# A nanobody against a bacterial ferredoxin-type protein

A phenylalanine, lying in a helix just beyond a cluster of positively charged side chains, is the landmark of this site on a bacterial 4Fe-4S ferredoxin-type domain-containing protein. A strand near the target's N-terminus runs alongside it. All structures and binding changes described here are computational predictions, not observations.

Target sequence: MAEEEQVLTVGDLDLSFCDELAAQPGGEHIRRCFACGTCAAGCPITEVDPNYNPRKIIRQVLFGLRQEVLSSPLIWYCLVCYRCYARCPQKVNFTDVMRALRYLAVKGRYASSDTLKRLEELDRFTQVLRHDLVEYGFTKRAELLEAFRGKVEERLGNLKP

Starting nanobody sequence: QVQLQESGGGLVQAGGSLRLSCAASGSDLSIKDADWDRQAPGKQRELVATILDDNLTVYADSVKGRFTISRDNAKNTVYLQMNSLKPEDTAVYYCNAEIEDSDGYSRDYWGQGTQVTVSS

A model of the two together, with the target as the first chain:
Amino acid sequence: MAEEEQVLTVGDLDLSFCDELAAQPGGEHIRRCFACGTCAAGCPITEVDPNYNPRKIIRQVLFGLRQEVLSSPLIWYCLVCYRCYARCPQKVNFTDVMRALRYLAVKGRYASSDTLKRLEELDRFTQVLRHDLVEYGFTKRAELLEAFRGKVEERLGNLKP
Amino acid sequence: QVQLQESGGGLVQAGGSLRLSCAASGSDLSIKDADWDRQAPGKQRELVATILDDNLTVYADSVKGRFTISRDNAKNTVYLQMNSLKPEDTAVYYCNAEIEDSDGYSRDYWGQGTQVTVSS
């Protein structure tokens, strides 16, 4: 079976992407990373989706994989919870790196300018759902489950098929 | 559950070769991205070689043409073939890998390091 191999050295990498990110507020410390994985180990999104890996995203930036990073939905999954930020021994500040990556993705037209607004709307929606499920857990009122279902169905009805 | 075990380090004369192995223990594993890093005394840890899930490989400029990283998922092992070794290659070599288990969970794993010493 033929296998396509692509071989690069660090000197062959397109450093313009890493420099572009490092020039953004929040991206300044990206090169401090030594790939220890502490960020991924504590990331709640990684726990839900093993394909989301902060260490891997950082590595892709350092390798200059601009198209792959900025066009990926992965940069939009982050909860902006700051766990990785607080735990990084090199203080890469990955939550701020993520904000800078999202800015570059919009600037480079990999995502629409509305994407951040839609994420804020999603965050509010999920906060309401979480609140309602916690309330149900303590009260066991069946109407909360029906209201929960109705809110989810309304949200799904607003999405294109 | 999953453990990485490095082997193949040791003392070698300049110009010689070594092959490092990094074996993952466990069943139904898939090694995705993997790296070899190294750290010499008094120096910062540096990337030596990376192999990504799509087989893109990246090498430090200092090892270009001399080192080859490869992955054999049939054996759950990542290799670093080191040829034309130089005294400046002396370091502790570390393997790390992103490994997906049969349940679809990917996690990062690290080896403990293996010493490579190249005498002149």

Numbering is sequential along each chain and follows no antibody scheme. Each candidate is built on and compared with the template, the best design up to that point.

## CDR2 beside the helical face

The first candidate combines L52F in CDR2 with G104S in CDR3. Binder Leu52 only grazes target Leu65, as binder Gly104 does target Pro50. The pair is predicted to underperform the template. No reliable pose emerges, and this candidate alone cannot separate the two effects.

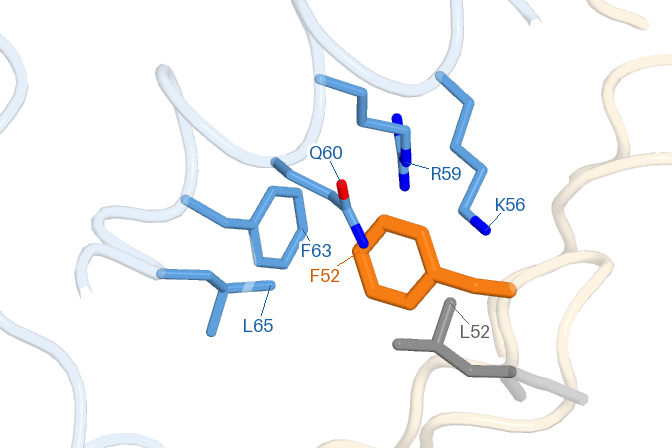
L52F near target Arg59, Phe63 and Leu65, with the old side chain gray, the new one orange and target residues blue. Each close-up shows one of several predicted models, with close polar atoms joined by dashes; the text counts only contacts that most of the models share.

The next candidate carries only L52F, replacing the same lightly touching leucine. It probably binds the target less well. Its pose is again uncertain, but the edit is unfavorable by itself, perhaps because a rigid ring fits this space poorly.

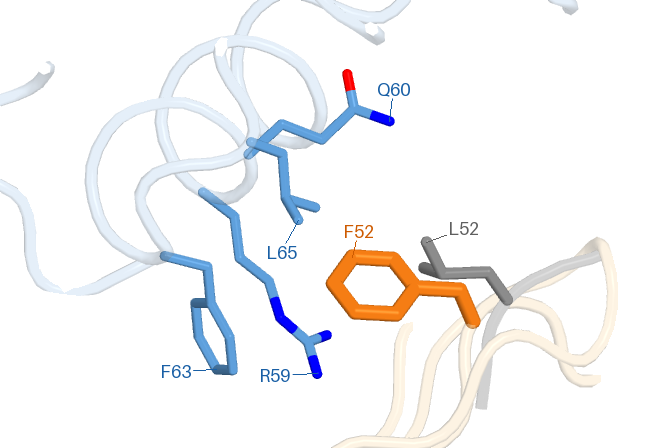
L52F with target Arg59, Gln60, Phe63 and Leu65.

## Around the basic patch

D35G removes a CDR1 aspartate that forms a salt bridge with target Arg59. Its predicted effect is to reduce binding. The variant cannot be placed with confidence; losing the arginine's charge partner is a plausible cause, as is glycine's added flexibility.

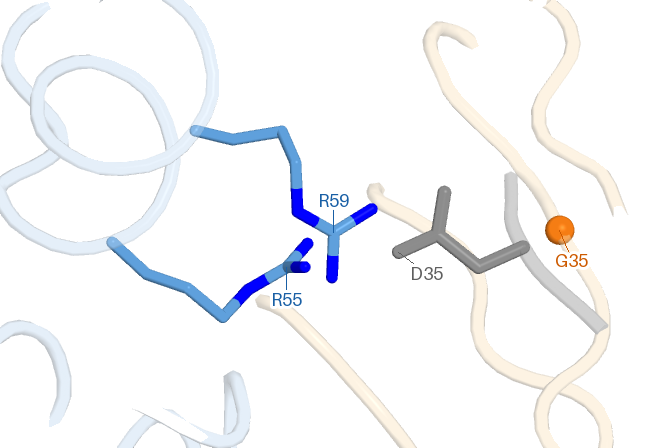
D35G, overlaid on the earlier design's pose, with target Arg55 and Arg59.

E98G replaces the CDR3 glutamate that pairs with target Lys56. In terms of computed binding, it is a step backward. No dependable pose results, and either the missing charge or the missing bulk could be responsible.

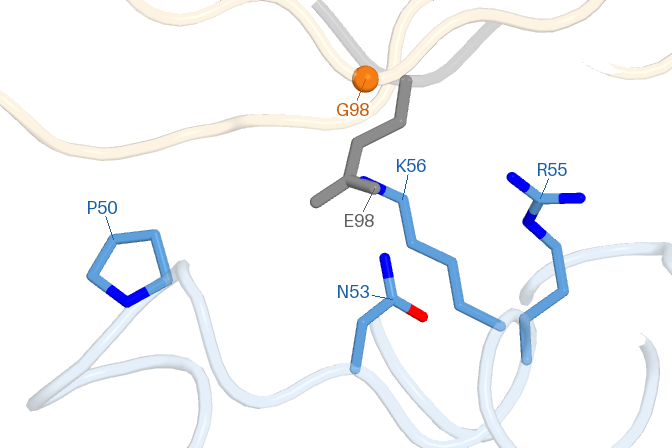
E98G with target Asn53, Arg55 and Lys56.

E98I exchanges the same salt-bridging glutamate for a branched hydrocarbon. With it in place, predicted binding is weaker than the template's. The pose is unresolved here too. Since both a minimal and a bulky neutral residue fall short, the negative charge is probably what counts.

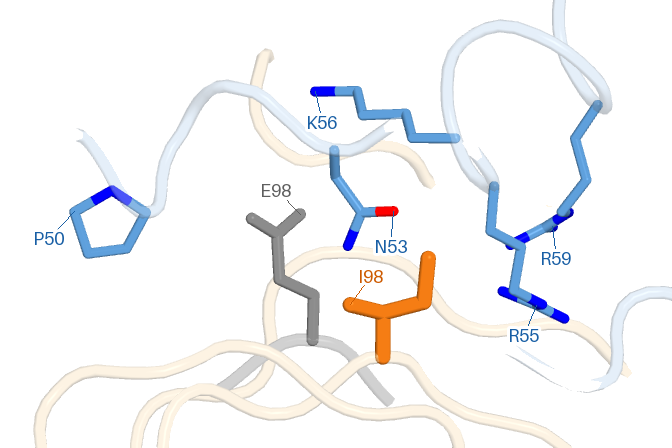
E98I with target Arg55, Lys56 and Arg59.

N96H alters a CDR3 asparagine that makes only glancing contact with target Arg55. The variant is modelled as an improved binder and becomes the template. Binder His96 hydrogen-bonds to Arg55 and lies against it, while binder Val58 gains contact with target Val10. The ring likely offers the arginine more surface while retaining a polar partner.

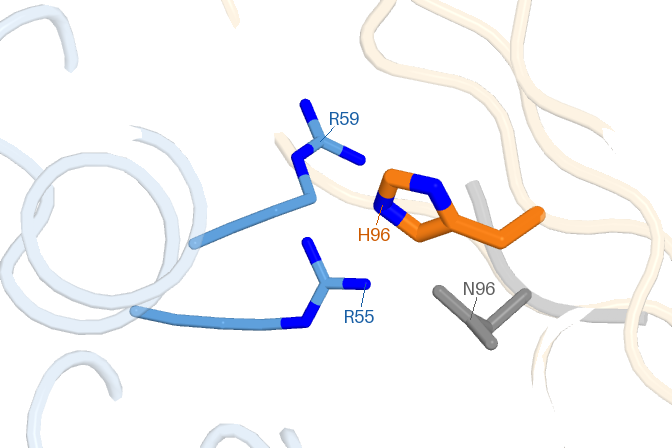
N96H with target Arg55 and Arg59.

K32Q neutralizes a CDR1 lysine that has no persistent contact with the target. It is predicted to underperform the template by a wide margin. No reliable pose is found, and the contacts do not explain the loss.

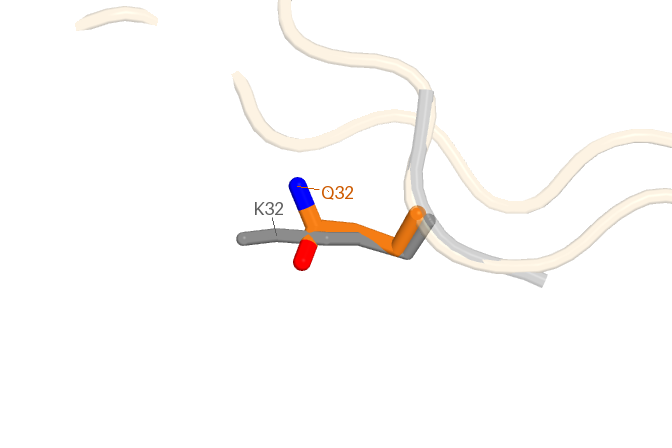
K32Q, overlaid on the earlier design's pose, with no target residue near enough to draw.

## The strand pairing

Y59R in CDR2 comes together with S106G in CDR3. Binder Tyr59 rests on target Val7 and makes backbone hydrogen bonds with target Leu8 and Val10, while binder Ser106 has a backbone-mediated bond to target Asn51. The variant probably binds far worse. Its pose is undetermined. Losing the aromatic packing or loosening CDR3 could each contribute, and neither edit is isolated.

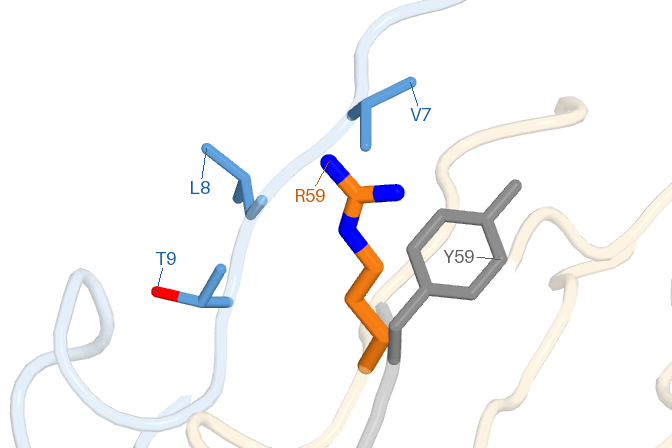
Y59R with target Val7, Leu8 and Thr9.

V58F enlarges a CDR2 valine nestled against target Leu8, Thr9, Val10 and Leu13. The expected effect is a large reduction in binding. No trustworthy pose is obtained, but the valine is already closely surrounded, so a ring would plausibly push the paired strands apart.

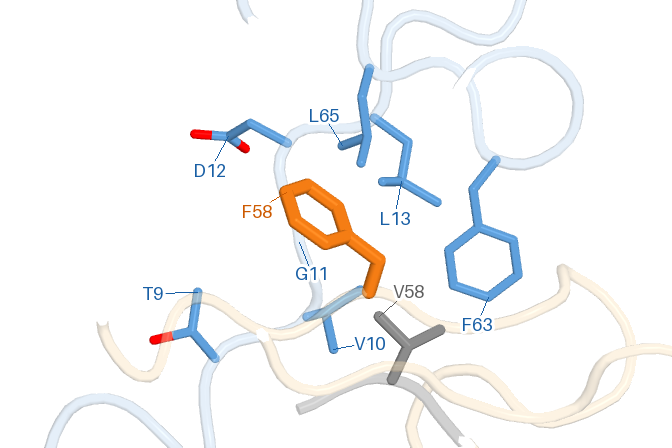
V58F with target Thr9, Val10, Leu13 and Phe63.

## CDR1 and the CDR2 turn

D33E in CDR1 is paired with N55Y in CDR2. In the template, binder Asp33 only brushes target Lys56 and Arg59, and binder Asn55 is similarly peripheral to target Glu5 and Gln6. For predicted binding, the pair is a large improvement, and both edits are carried forward.

Binder Glu33 forms salt bridges with target Arg55 and Arg59, and binder Tyr55 makes a backbone hydrogen bond with target Gln6. Binder Asp53 now pairs with target Lys56, binder Thr57 meets target Val7, and binder Trp110 gains contact with target Gly37. Binder His96, however, loses its hold on the target's Arg55. The longer acid and the extended strand pairing may both help, but the credit cannot be divided.

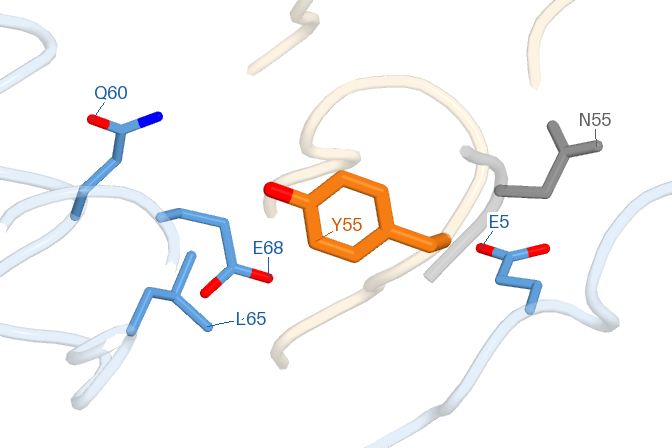
N55Y with target Glu5, Gln60, Leu65 and Glu68.

D53T replaces the CDR2 aspartate that has just acquired a salt bridge to target Lys56. With it in place, computed binding is stronger, and this candidate becomes the template. Binder Thr53 merely skims target Leu65, and binder Thr57 loses contact with target Val7, but binder Leu52 now settles against target Arg59 and Leu65. Better seating of this neighbor seems to outweigh the salt bridge, possibly because binder Glu98 already pairs with the lysine.

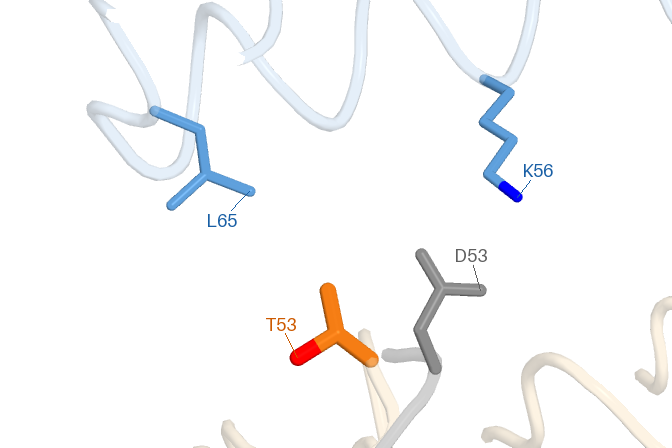
D53T with target Lys56 and Leu65.

K32Q is tested on the updated template, where binder Lys32 still has no lasting target contact. The variant is modelled as a compromised binder. The glutamine makes no stable contact either, so any effect is presumably indirect, perhaps through the shape of CDR1.

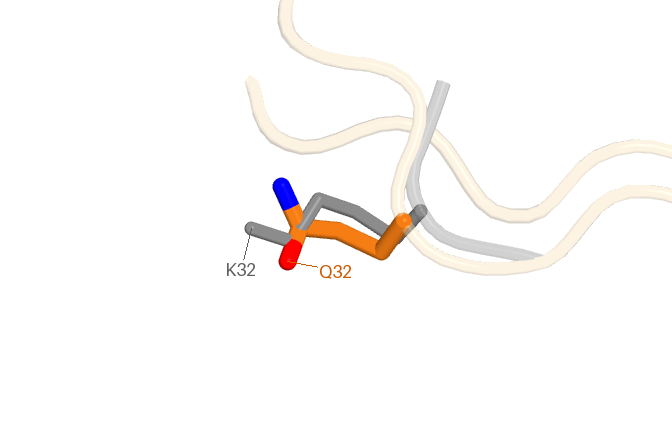
K32Q, with no target residue close enough to show.

## The nonpolar patch and its rim

L56I swaps in an isomer of the CDR2 leucine that lies against target Gln6 and Leu8. It is predicted to underperform the template. The isoleucine only grazes those residues and target Leu65, although binder Val58 picks up contact with target Leu8. Branching nearer the backbone appears to fill this space less well.

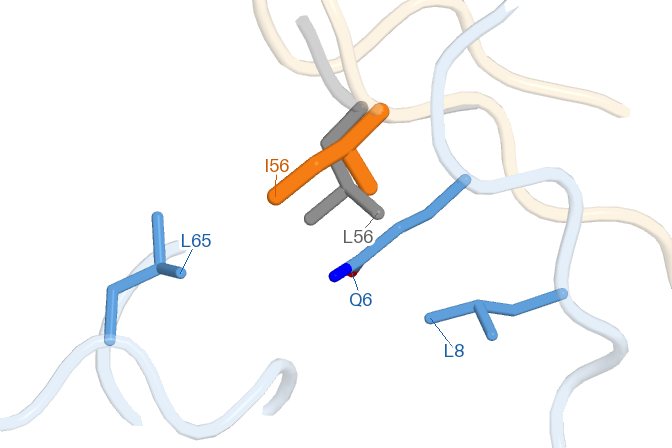
L56I with target Gln6, Leu8 and Leu65.

L52Q places a polar amide where binder Leu52 now sits against target Arg59, Phe63 and Leu65. The variant probably binds much more weakly. The glutamine keeps contact with Leu65 and hydrogen-bonds to target Gln60, but the pose shifts.

Binder Asp37 gains a salt bridge to target Arg59 as binder Glu33 loses its own, and binder Leu47 meets target Leu62. Binder Tyr55 and Leu56 let go of target Gln6, while binder Asp54 approaches the like charge of target Glu68. The new hydrogen bond seems poor compensation for the leucine's nonpolar fit.

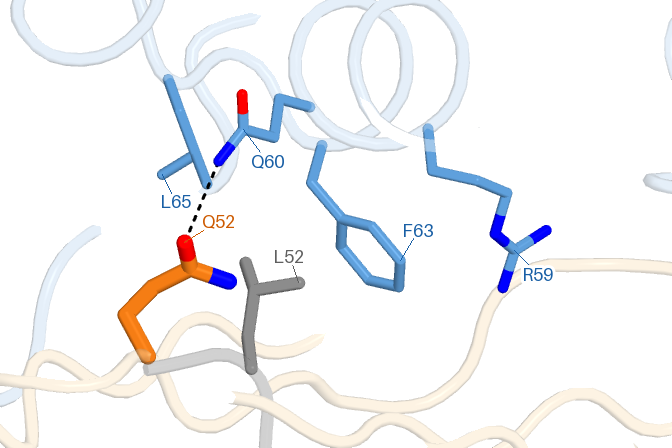
L52Q with target Arg59, Gln60, Phe63 and Leu65.

Y55F is combined with G104S. Binder Tyr55 rests on target Glu3 and bonds through its backbone to target Gln6, while binder Gly104 has a backbone-mediated bond to target Asn51. The predicted effect on binding is essentially nil, and the template is retained. Both bonds persist, the phenylalanine touches target Glu3 and Glu4, and binder Trp110 gains contact with target Arg55. Unless the edits offset each other, the tyrosine hydroxyl contributes little.

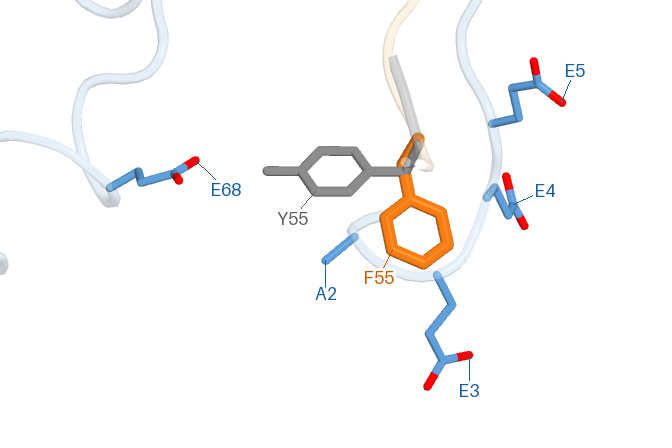
Y55F with target Glu3, Glu4 and Glu5.

L52S shortens the binder leucine that spans target Arg59, Phe63 and Leu65. In computed binding, it is a large step backward. No reliable pose emerges. Taken with the phenylalanine and glutamine variants, this suggests a need for both nonpolar character and leucine's particular size.

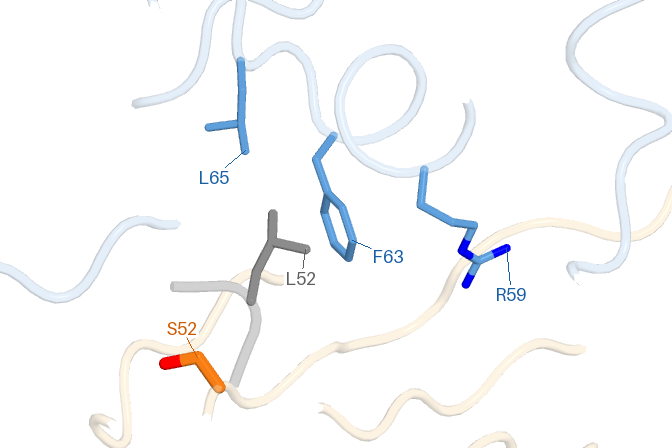
L52S with target Arg59, Phe63 and Leu65.

## The whole interface

The best design carries D33E, D53T, N55Y and N96H. It is predicted to bind far better than the starting nanobody, with a confidently modelled interface.

Final nanobody sequence: QVQLQESGGGLVQAGGSLRLSCAASGSDLSIKEADWDRQAPGKQRELVATILTDYLTVYADSVKGRFTISRDNAKNTVYLQMNSLKPEDTAVYYCHAEIEDSDGYSRDYWGQGTQVTVSS

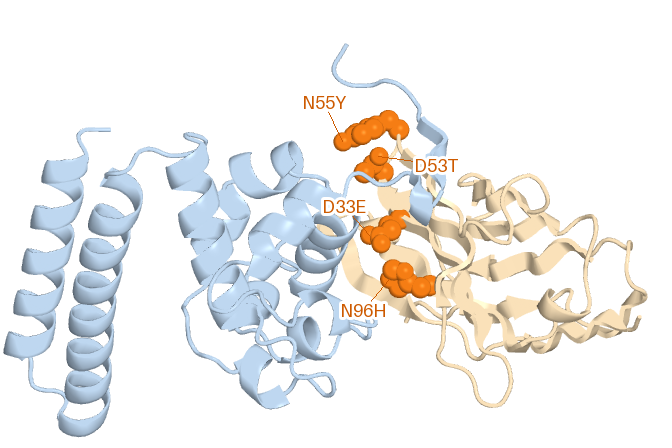
The final complex, with the target pale blue, the binder pale orange and side chains that differ from the start as orange spheres.

The predictions favor acidic partners for the target's basic patch: binder Glu33 for Arg55 and Arg59, Asp35 for Arg59, Glu98 for Lys56 and Asp108 for Arg55. Not every salt bridge pays, since threonine is preferred to aspartate at binder position 53. Histidine is favored over asparagine at binder position 96, although its direct contact does not persist.

Along the target strand, the predictions favor backbone pairing from binder positions 55, 57 and 59 to target Gln6, Leu8 and Val10, with either tyrosine or phenylalanine apparently acceptable at 55. The nonpolar surface around target Phe63, Leu65 and Leu8 suits closely fitted aliphatic side chains, namely binder Leu52, Leu56 and Val58. Binder Leu47, Asp61 and Trp110 add framework contacts, though none is tested by an edit.

The changes to avoid, on these predictions, are all in the binder: rings at 52 or 58, polar residues at 52, isoleucine at 56, removal of the acids at 35 or 98, and Y59R together with S106G. Binder Lys32 is also best kept, even though it makes no steady contact with the target.